The target was an HTH cro/C1-type domain-containing protein from Lacticaseibacillus: MARNPETPQDRENKAIIKQRLNRLLLANHTTQAKLSDDTHIPRSTLTGYFKGTTTPNATNVAKLASFFGVNKGAIDPRYVQTGTTAVDLADDQPAVQYQGQPLSRAELQLVRRVLEKARQ

The starting nanobody, numbered sequentially along its chain: QVQLVESGGGLVQAGGSLRLSCAASGFTFSVLQFHWYRQAPGKEREWVAAIGRNKGFIHYADSVKGRFTISRDNAKNTVYLQMNSLKPEDTAVYYCNVKQWRDSGRIYDYWGQGTQVTVSS

The two are predicted to dock like this:
Amino acid sequence: MARNPETPQDRENKAIIKQRLNRLLLANHTTQAKLSDDTHIPRSTLTGYFKGTTTPNATNVAKLASFFGVNKGAIDPRYVQTGTTAVDLADDQPAVQYQGQPLSRAELQLVRRVLEKARQ
Amino acid sequence: QVQLVESGGGLVQAGGSLRLSCAASGFTFSVLQFHWYRQAPGKEREWVAAIGRNKGFIHYADSVKGRFTISRDNAKNTVYLQMNSLKPEDTAVYYCNVKQWRDSGRIYDYWGQGTQVTVSS
């Protein structure tokens, strides 16, 4: 029997968390085994996060964030707070508007080029 | 402006000790992670040790484990590397590194200028 398809948001969240956890593991020169031992998250559960097949629950997001010494939002985009933090226009999808409308990718690239030129 | 300034390098005999320091300035928020890397001539840059804001996160490369001790002073925003029982293969330029992980998924990666450590036989 075919399983119900995941939503586009489900796929995006899994991919982002997978990417961020793998980058954290590499940059911190540690292993999933050590992460499992220190956080008490089972190895099989971590495998799902690192392969992008499952997303962590709130308890496990907190454990992972504590282990790496980062904010939850650095791991899981569901924990990013909007409107209270400076927006970095160099980010892939900055939350910015002009005259009540989000910038298109092309508009953002144009703005970035102007800023880069001005900073020469 | 963000700056990382290493100090404490020098020439030392095998079996000796050195203590490296790295003072971080210009950050508008708490430094999350300090790393030490080293690079010998003709070799790739090699990771040595890391310390997180959380005192429980301390990590060493196998080649230095038991001989090197990383520590930090959060009030001074400074990381230290105590290097004991030095060997000629420890000869390298040692770099301080700060990694700042943003909620947007962006990583800011800051490097010092390096300090030379030379261990003679």

All structures and binding outcomes here were computed from predicted interfaces, not measured.

## Trial 1

Q33N, F57W, W101F and S104T spanned all three CDRs. Gln33 had hydrogen-bonded to the target's Asn28 and Phe68, Phe57 lay against Asn28 and Phe67, Trp101 covered Arg23, Leu24, Ala27 and Val70, and Ser104 bonded to Arg20 and Asp91.

The modelled interaction got stronger, and all four were kept. Asn33 bonded to the target backbone at Phe67 and Phe68, and Trp57 added its own bond to Phe67. Phe101 still covered the nonpolar trio, while Thr104 only grazed Arg20. The added backbone bonds may have helped, though no mutation was tested alone.

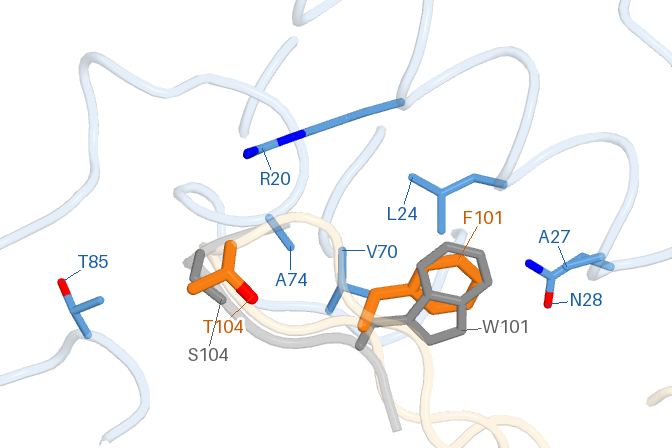
W101F and S104T near target Arg20, Leu24, Ala27 and Val70, with old side chains gray, new ones orange and target residues blue. Dashes in these pictures mark polar contacts in a single prediction; the discussion ignores those that don't recur across predictions.

## Trial 2

K99Q, F101V, R102Q and T104W all fell in CDR3. Lys99 had rested on the target's Ala27 and Phe101 on Leu24, Ala27 and Val70, while Arg102 and Thr104 made only glancing contacts.

The set was predicted to be very harmful. Gln99 and Trp104 found hydrogen bonds and Gln102 stayed peripheral, but Val101 reached only Val70. Valine was probably too small to cover the hydrophobic patch.

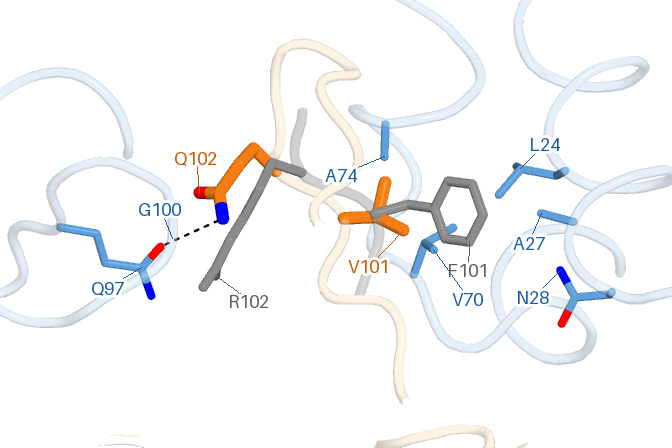
F101V and R102Q with target Leu24, Ala27, Val70 and Ala74.

## Trial 3

I107E and D109E changed the end of CDR3. Ile107 had leaned on the target's Arg23, and Asp109 had no lasting contact.

This pair was predicted to be helpful and joined the best design so far. Glu107 stayed against Arg23 and added a salt bridge, although the binder's Gly105 lost its bond to that arginine. Since Glu109 made no lasting contact either, the new charge pairing was the likelier cause.

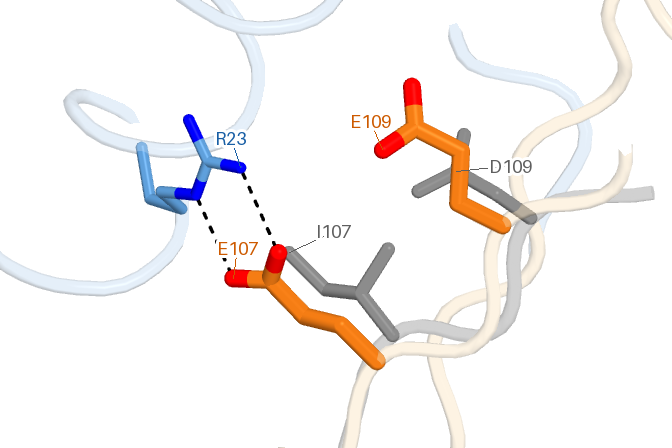
I107E and D109E with target Arg23.

## Trial 4

Next came V31A, R53L and D103T. Val31 had brushed the target's Gly69, and Arg53 lay against Ser66. Asp103 had touched Gly73 and Val80, bonded to the Ala74 backbone, and used its own backbone to bond to Arg20.

The modelled interaction got weaker. Ala31 and Leu53 made only faint contacts, and Thr103 retained just Gly73. New salt bridges from the binder's Arg102 and Arg106 apparently did not make up for the lost contacts.

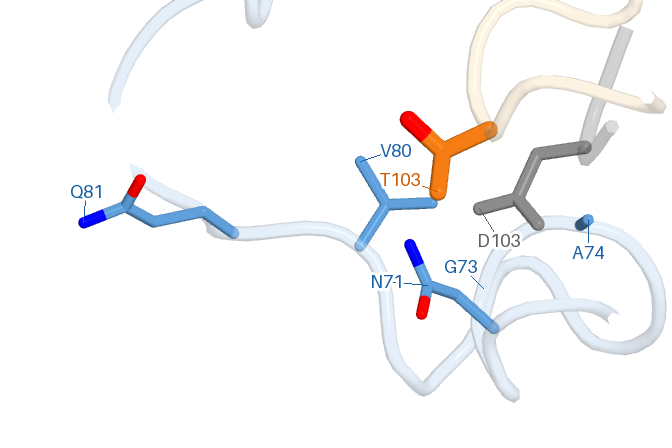
D103T beside target Gly73, Ala74 and Val80.

## Trial 5

N33Y replaced the asparagine bonded to the target backbone at Phe67 and Phe68, and F101E replaced the ring over Leu24, Ala27 and Val70.

Together they were predicted to be severely harmful, and the nanobody could not be placed reliably. Tyrosine may have crowded its site, and burying glutamate against nonpolar residues is generally costly.

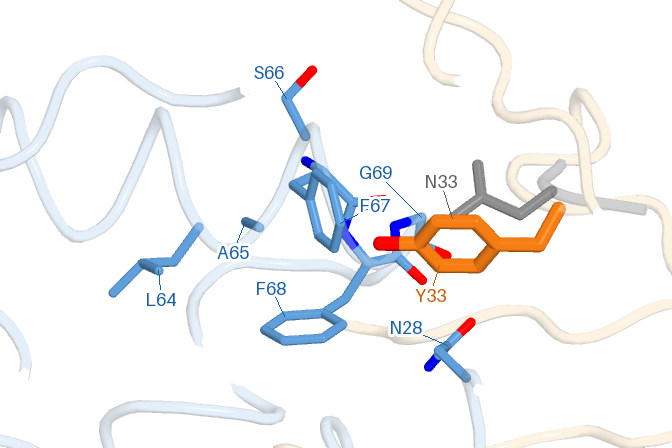
N33Y laid onto the earlier design's pose, near target Asn28, Phe67 and Phe68.

## Trial 6

F101W, D103K and G105H brought larger residues into CDR3. Phe101 had covered the target's hydrophobic patch, Asp103 had bonded to Arg20 and Ala74, and Gly105 had skimmed Arg20.

The modelled interaction got much weaker, with no dependable binding arrangement. Trp101 had been accommodated in the starting design, so suspicion fell more on the charge reversal at 103 or the bulk at 105.

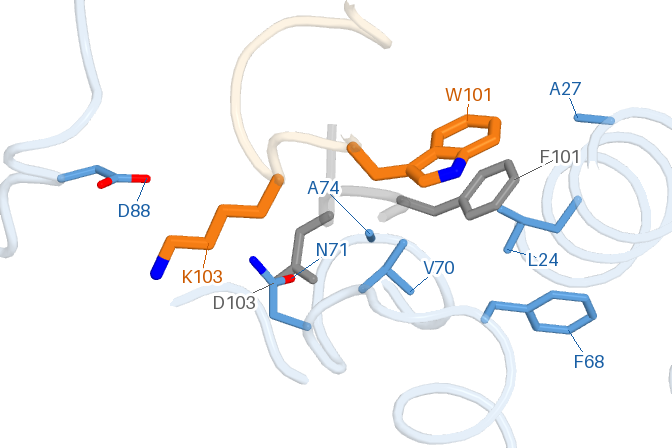
F101W and D103K with target Leu24, Ala27, Val70 and Ala74.

## Trial 7

G105D and E107F relocated a negative charge within CDR3. Gly105 had hardly met the target's Arg20, whereas Glu107 was paired with Arg23.

The move was predicted to be very harmful. Asp105 formed a salt bridge with Arg20, but Phe107 found no stable partner and the binder's Asp103 lost its Arg20 bond. Ile107 had once served without a salt bridge, so disturbance of the loop probably contributed too.

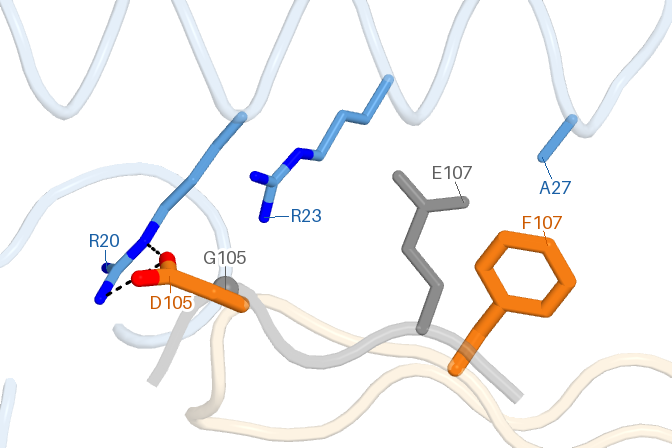
G105D and E107F near target Arg20 and Arg23.

## Trial 8

N33L, W57I and D103W altered three hydrogen-bonding residues. Asn33 had bonded to the target backbone at Phe67 and Phe68, Trp57 at Phe67, and Asp103 at Ala74.

A far weaker modelled interaction followed, and the nanobody shifted. Leu33 touched Phe68, Ile57 touched Phe67, and Trp103 spread over Gly73, Val80 and Ala86. All those bonds to the target backbone were gone, suggesting that nonpolar contact could not replace them.

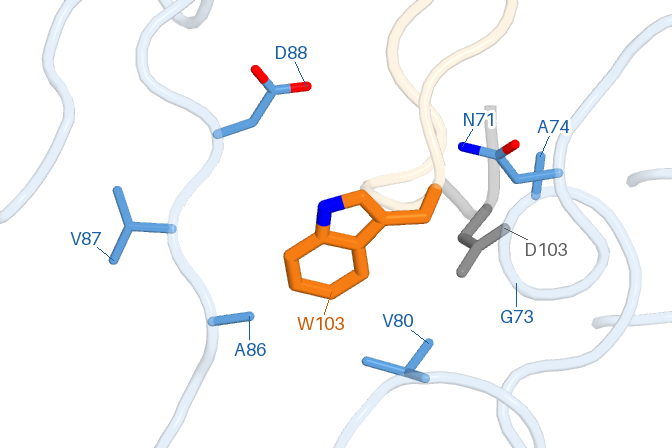
D103W with target Gly73, Ala74, Val80 and Ala86.

## Trial 9

N54T, W57Y and G105L were combined. Asn54 had lacked a regular partner, Trp57 had lain against and bonded to the target's Phe67, and Gly105 had brushed Arg20.

The combination was predicted to be strongly harmful, and the binder settled differently. Thr54 grazed Ser66, Leu105 met Arg20, and Tyr57 touched Asp38, Ser66 and Phe67 without the backbone bond. Losing tryptophan's ring NH may have mattered, as may replacing a flexible glycine.

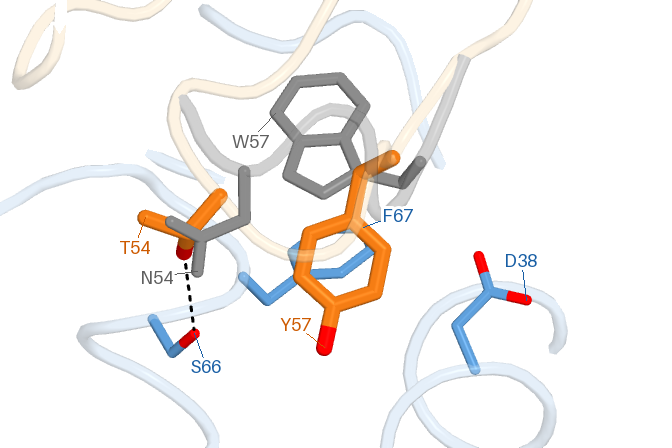
W57Y and N54T near target Asp38, Ser66 and Phe67, with the old binder laid onto the new pose.

## Trial 10

This trial made N33D, G56D, D103Y and E107T. Asn33 and Asp103 had bonded to the target backbone, Gly56 sat just within reach of its Asp38, and Glu107 paired with Arg23.

The modelled interaction got far weaker, and no trustworthy complex emerged. Aspartate lacks asparagine's amide NH for bonding to backbone carbonyls, and Asp56 may have repelled the target's Asp38, but the causes could not be separated.

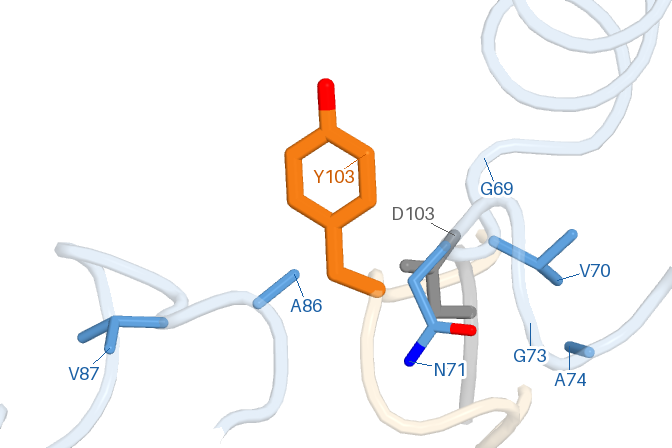
D103Y near target Val70, Gly73 and Ala74.

## Trial 11

G56F, D103G and E107I removed two acidic side chains and added a ring. Gly56 had skirted the target's Asp38, Asp103 had engaged Arg20, Gly73, Ala74 and Val80, and Glu107 had held Arg23.

These mutations were predicted to be highly harmful. Phe56 found no consistent contact, Gly103 kept only its backbone bond to Arg20, and Ile107 lost the salt bridge. The aspartate side chain itself seemed to matter, beyond the backbone that carried it.

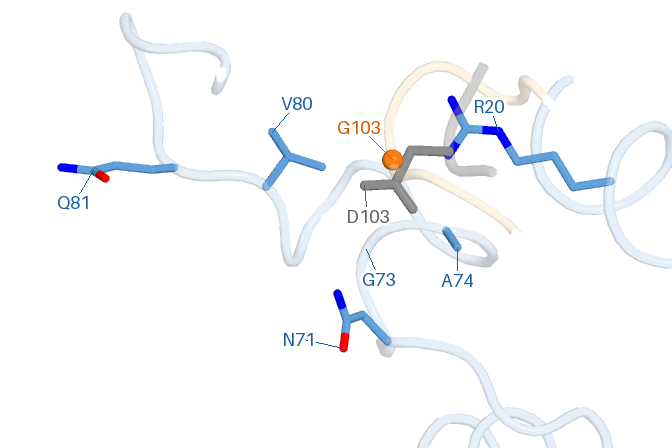
D103G with target Arg20, Gly73, Ala74 and Val80.

## Trial 12

V31L, N33P, R53Y and T104P introduced two prolines. Val31 and Thr104 had lightly touched the target's Gly69 and Arg20, Asn33 had bonded to Phe67 and Phe68, and Arg53 had rested on Ser66.

The modelled interaction got considerably weaker as the nanobody moved. Leu31 remained marginal, Tyr53 disengaged, and Pro33 made no hydrogen bonds. Pro104 touched Arg20 and Ala74 but may have distorted CDR3, since the binder's Phe101 and Asp103 both lost contacts.

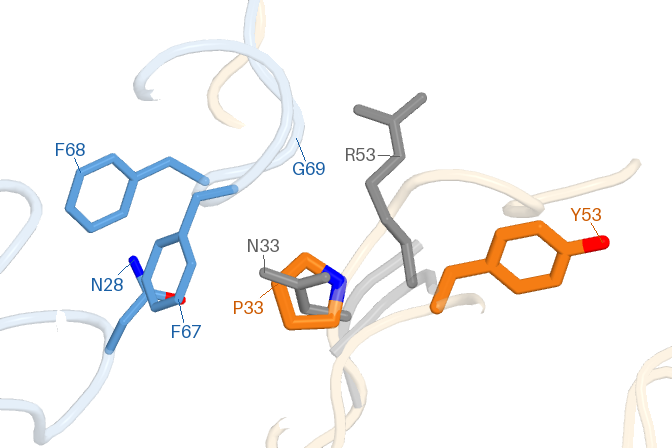
N33P and R53Y near target Phe67, Phe68 and Gly69, with the old binder laid onto the new pose.

## Trial 13

N33Q restored the original glutamine, alongside D103M. Asn33 had bonded to the target's Phe67 and Phe68, and Asp103 to Arg20 and Ala74.

The pair was predicted to be very harmful. In a shifted complex, Gln33 bonded only to Phe68 and Met103 merely touched Gly73. Glutamine had been workable at the start, so methionine was plausibly the larger problem.

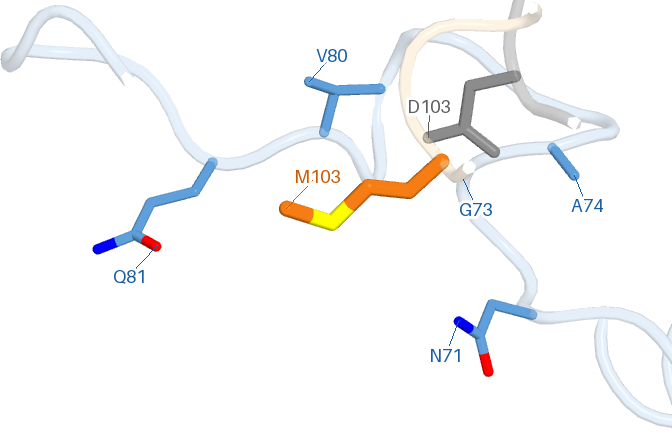
D103M beside target Gly73, Ala74 and Val80.

## Trial 14

N33V, H35S, R53Y and F101T reached across the binding face. Asn33 had bonded to the target's Phe67 and Phe68, His35 to Asn28, Arg53 lay on Ser66, and Phe101 covered the hydrophobic patch.

Once modelled, the interaction was much weaker, and the binder's placement was uncertain. Losing hydrogen bonds and aromatic coverage together probably left too little to hold it.

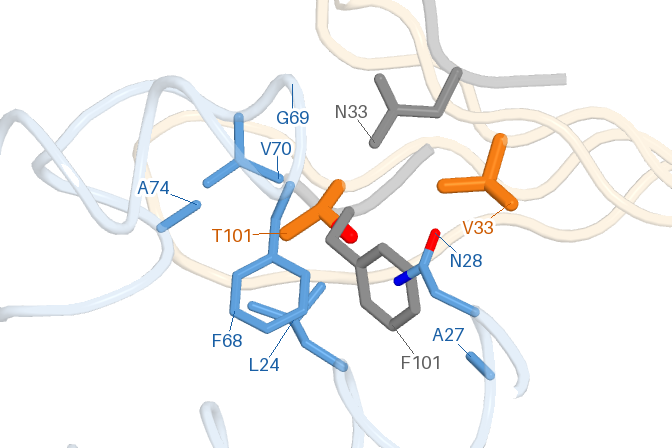
F101T and N33V with target Leu24, Asn28, Phe68 and Val70.

## Trial 15

N54G and T104E changed two peripheral residues. Asn54 had no persistent contact, and Thr104 only grazed the target's Arg20.

The result was predicted to be harmful. Gly54 stayed unengaged, while Glu104 lay against Val80 without pairing with Arg20. The binder's Asp103 also lost its Arg20 bond, which may explain the decline.

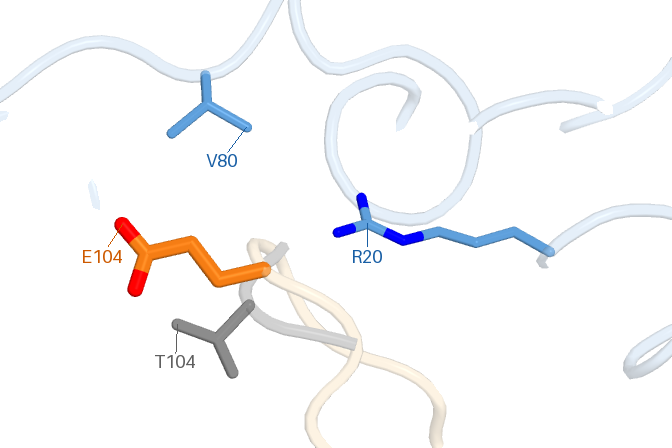
T104E with target Arg20 and Val80.

## Trial 16

L32H, K55G and K99I touched each CDR. Leu32 and Lys55 had no lasting contacts by now, and Lys99 rested on the target's Ala27.

The modelled interaction got stronger, and all three were kept. His32 brushed Gly69, Gly55 remained unengaged, and Ile99 skimmed Arg23 and Ala27, which explained little. However, the binder's Arg106 gained a backbone contact by hydrogen bond to Ala90 and a salt bridge with Asp91, so the benefit may have been indirect.

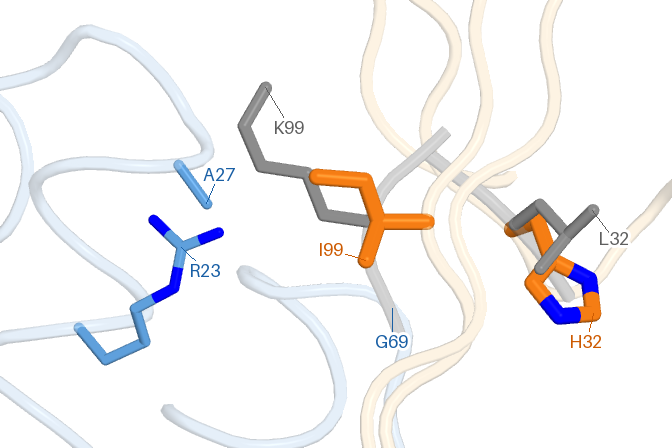
K99I and L32H near target Arg23, Ala27 and Gly69.

## The final design

The best design overall carried the mutations from trials 1, 3 and 16. Its modelled interaction was far stronger than the starting nanobody's, with a confidently predicted interface.

Final sequence: QVQLVESGGGLVQAGGSLRLSCAASGFTFSVHNFHWYRQAPGKEREWVAAIGRNGGWIHYADSVKGRFTISRDNAKNTVYLQMNSLKPEDTAVYYCNVIQFRDTGREYEYWGQGTQVTVSS

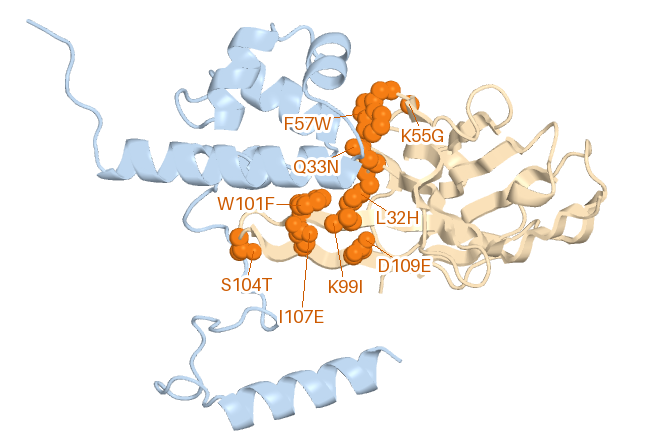
The final complex, target pale blue and binder pale orange, with side chains that differ from the start as orange spheres.

The predictions favored hydrogen bonds to the target backbone: a short amide at binder position 33 for Phe67 and Phe68, tryptophan at 57 for Phe67, and aspartate at 103 for Ala74. Position 101 suited an aromatic ring over the target's Leu24, Ala27 and Val70.

Charge pairing was favored between the binder's Glu107 and target Arg23, and between binder Arg106 and target Asp91. The binder's Tyr37 and Trp47 supported the interface at target His29, His59 at Lys34 and Asp38, and Tyr108 at Asp88.

The predictions disfavored nonpolar or bulky residues at binder position 33, small or charged ones at 101, and every tested replacement of Asp103, Gly105 or Glu107. Because mutations always came in groups, these preferences remained inferences, best supported where different substitutions repeatedly lost the same contacts.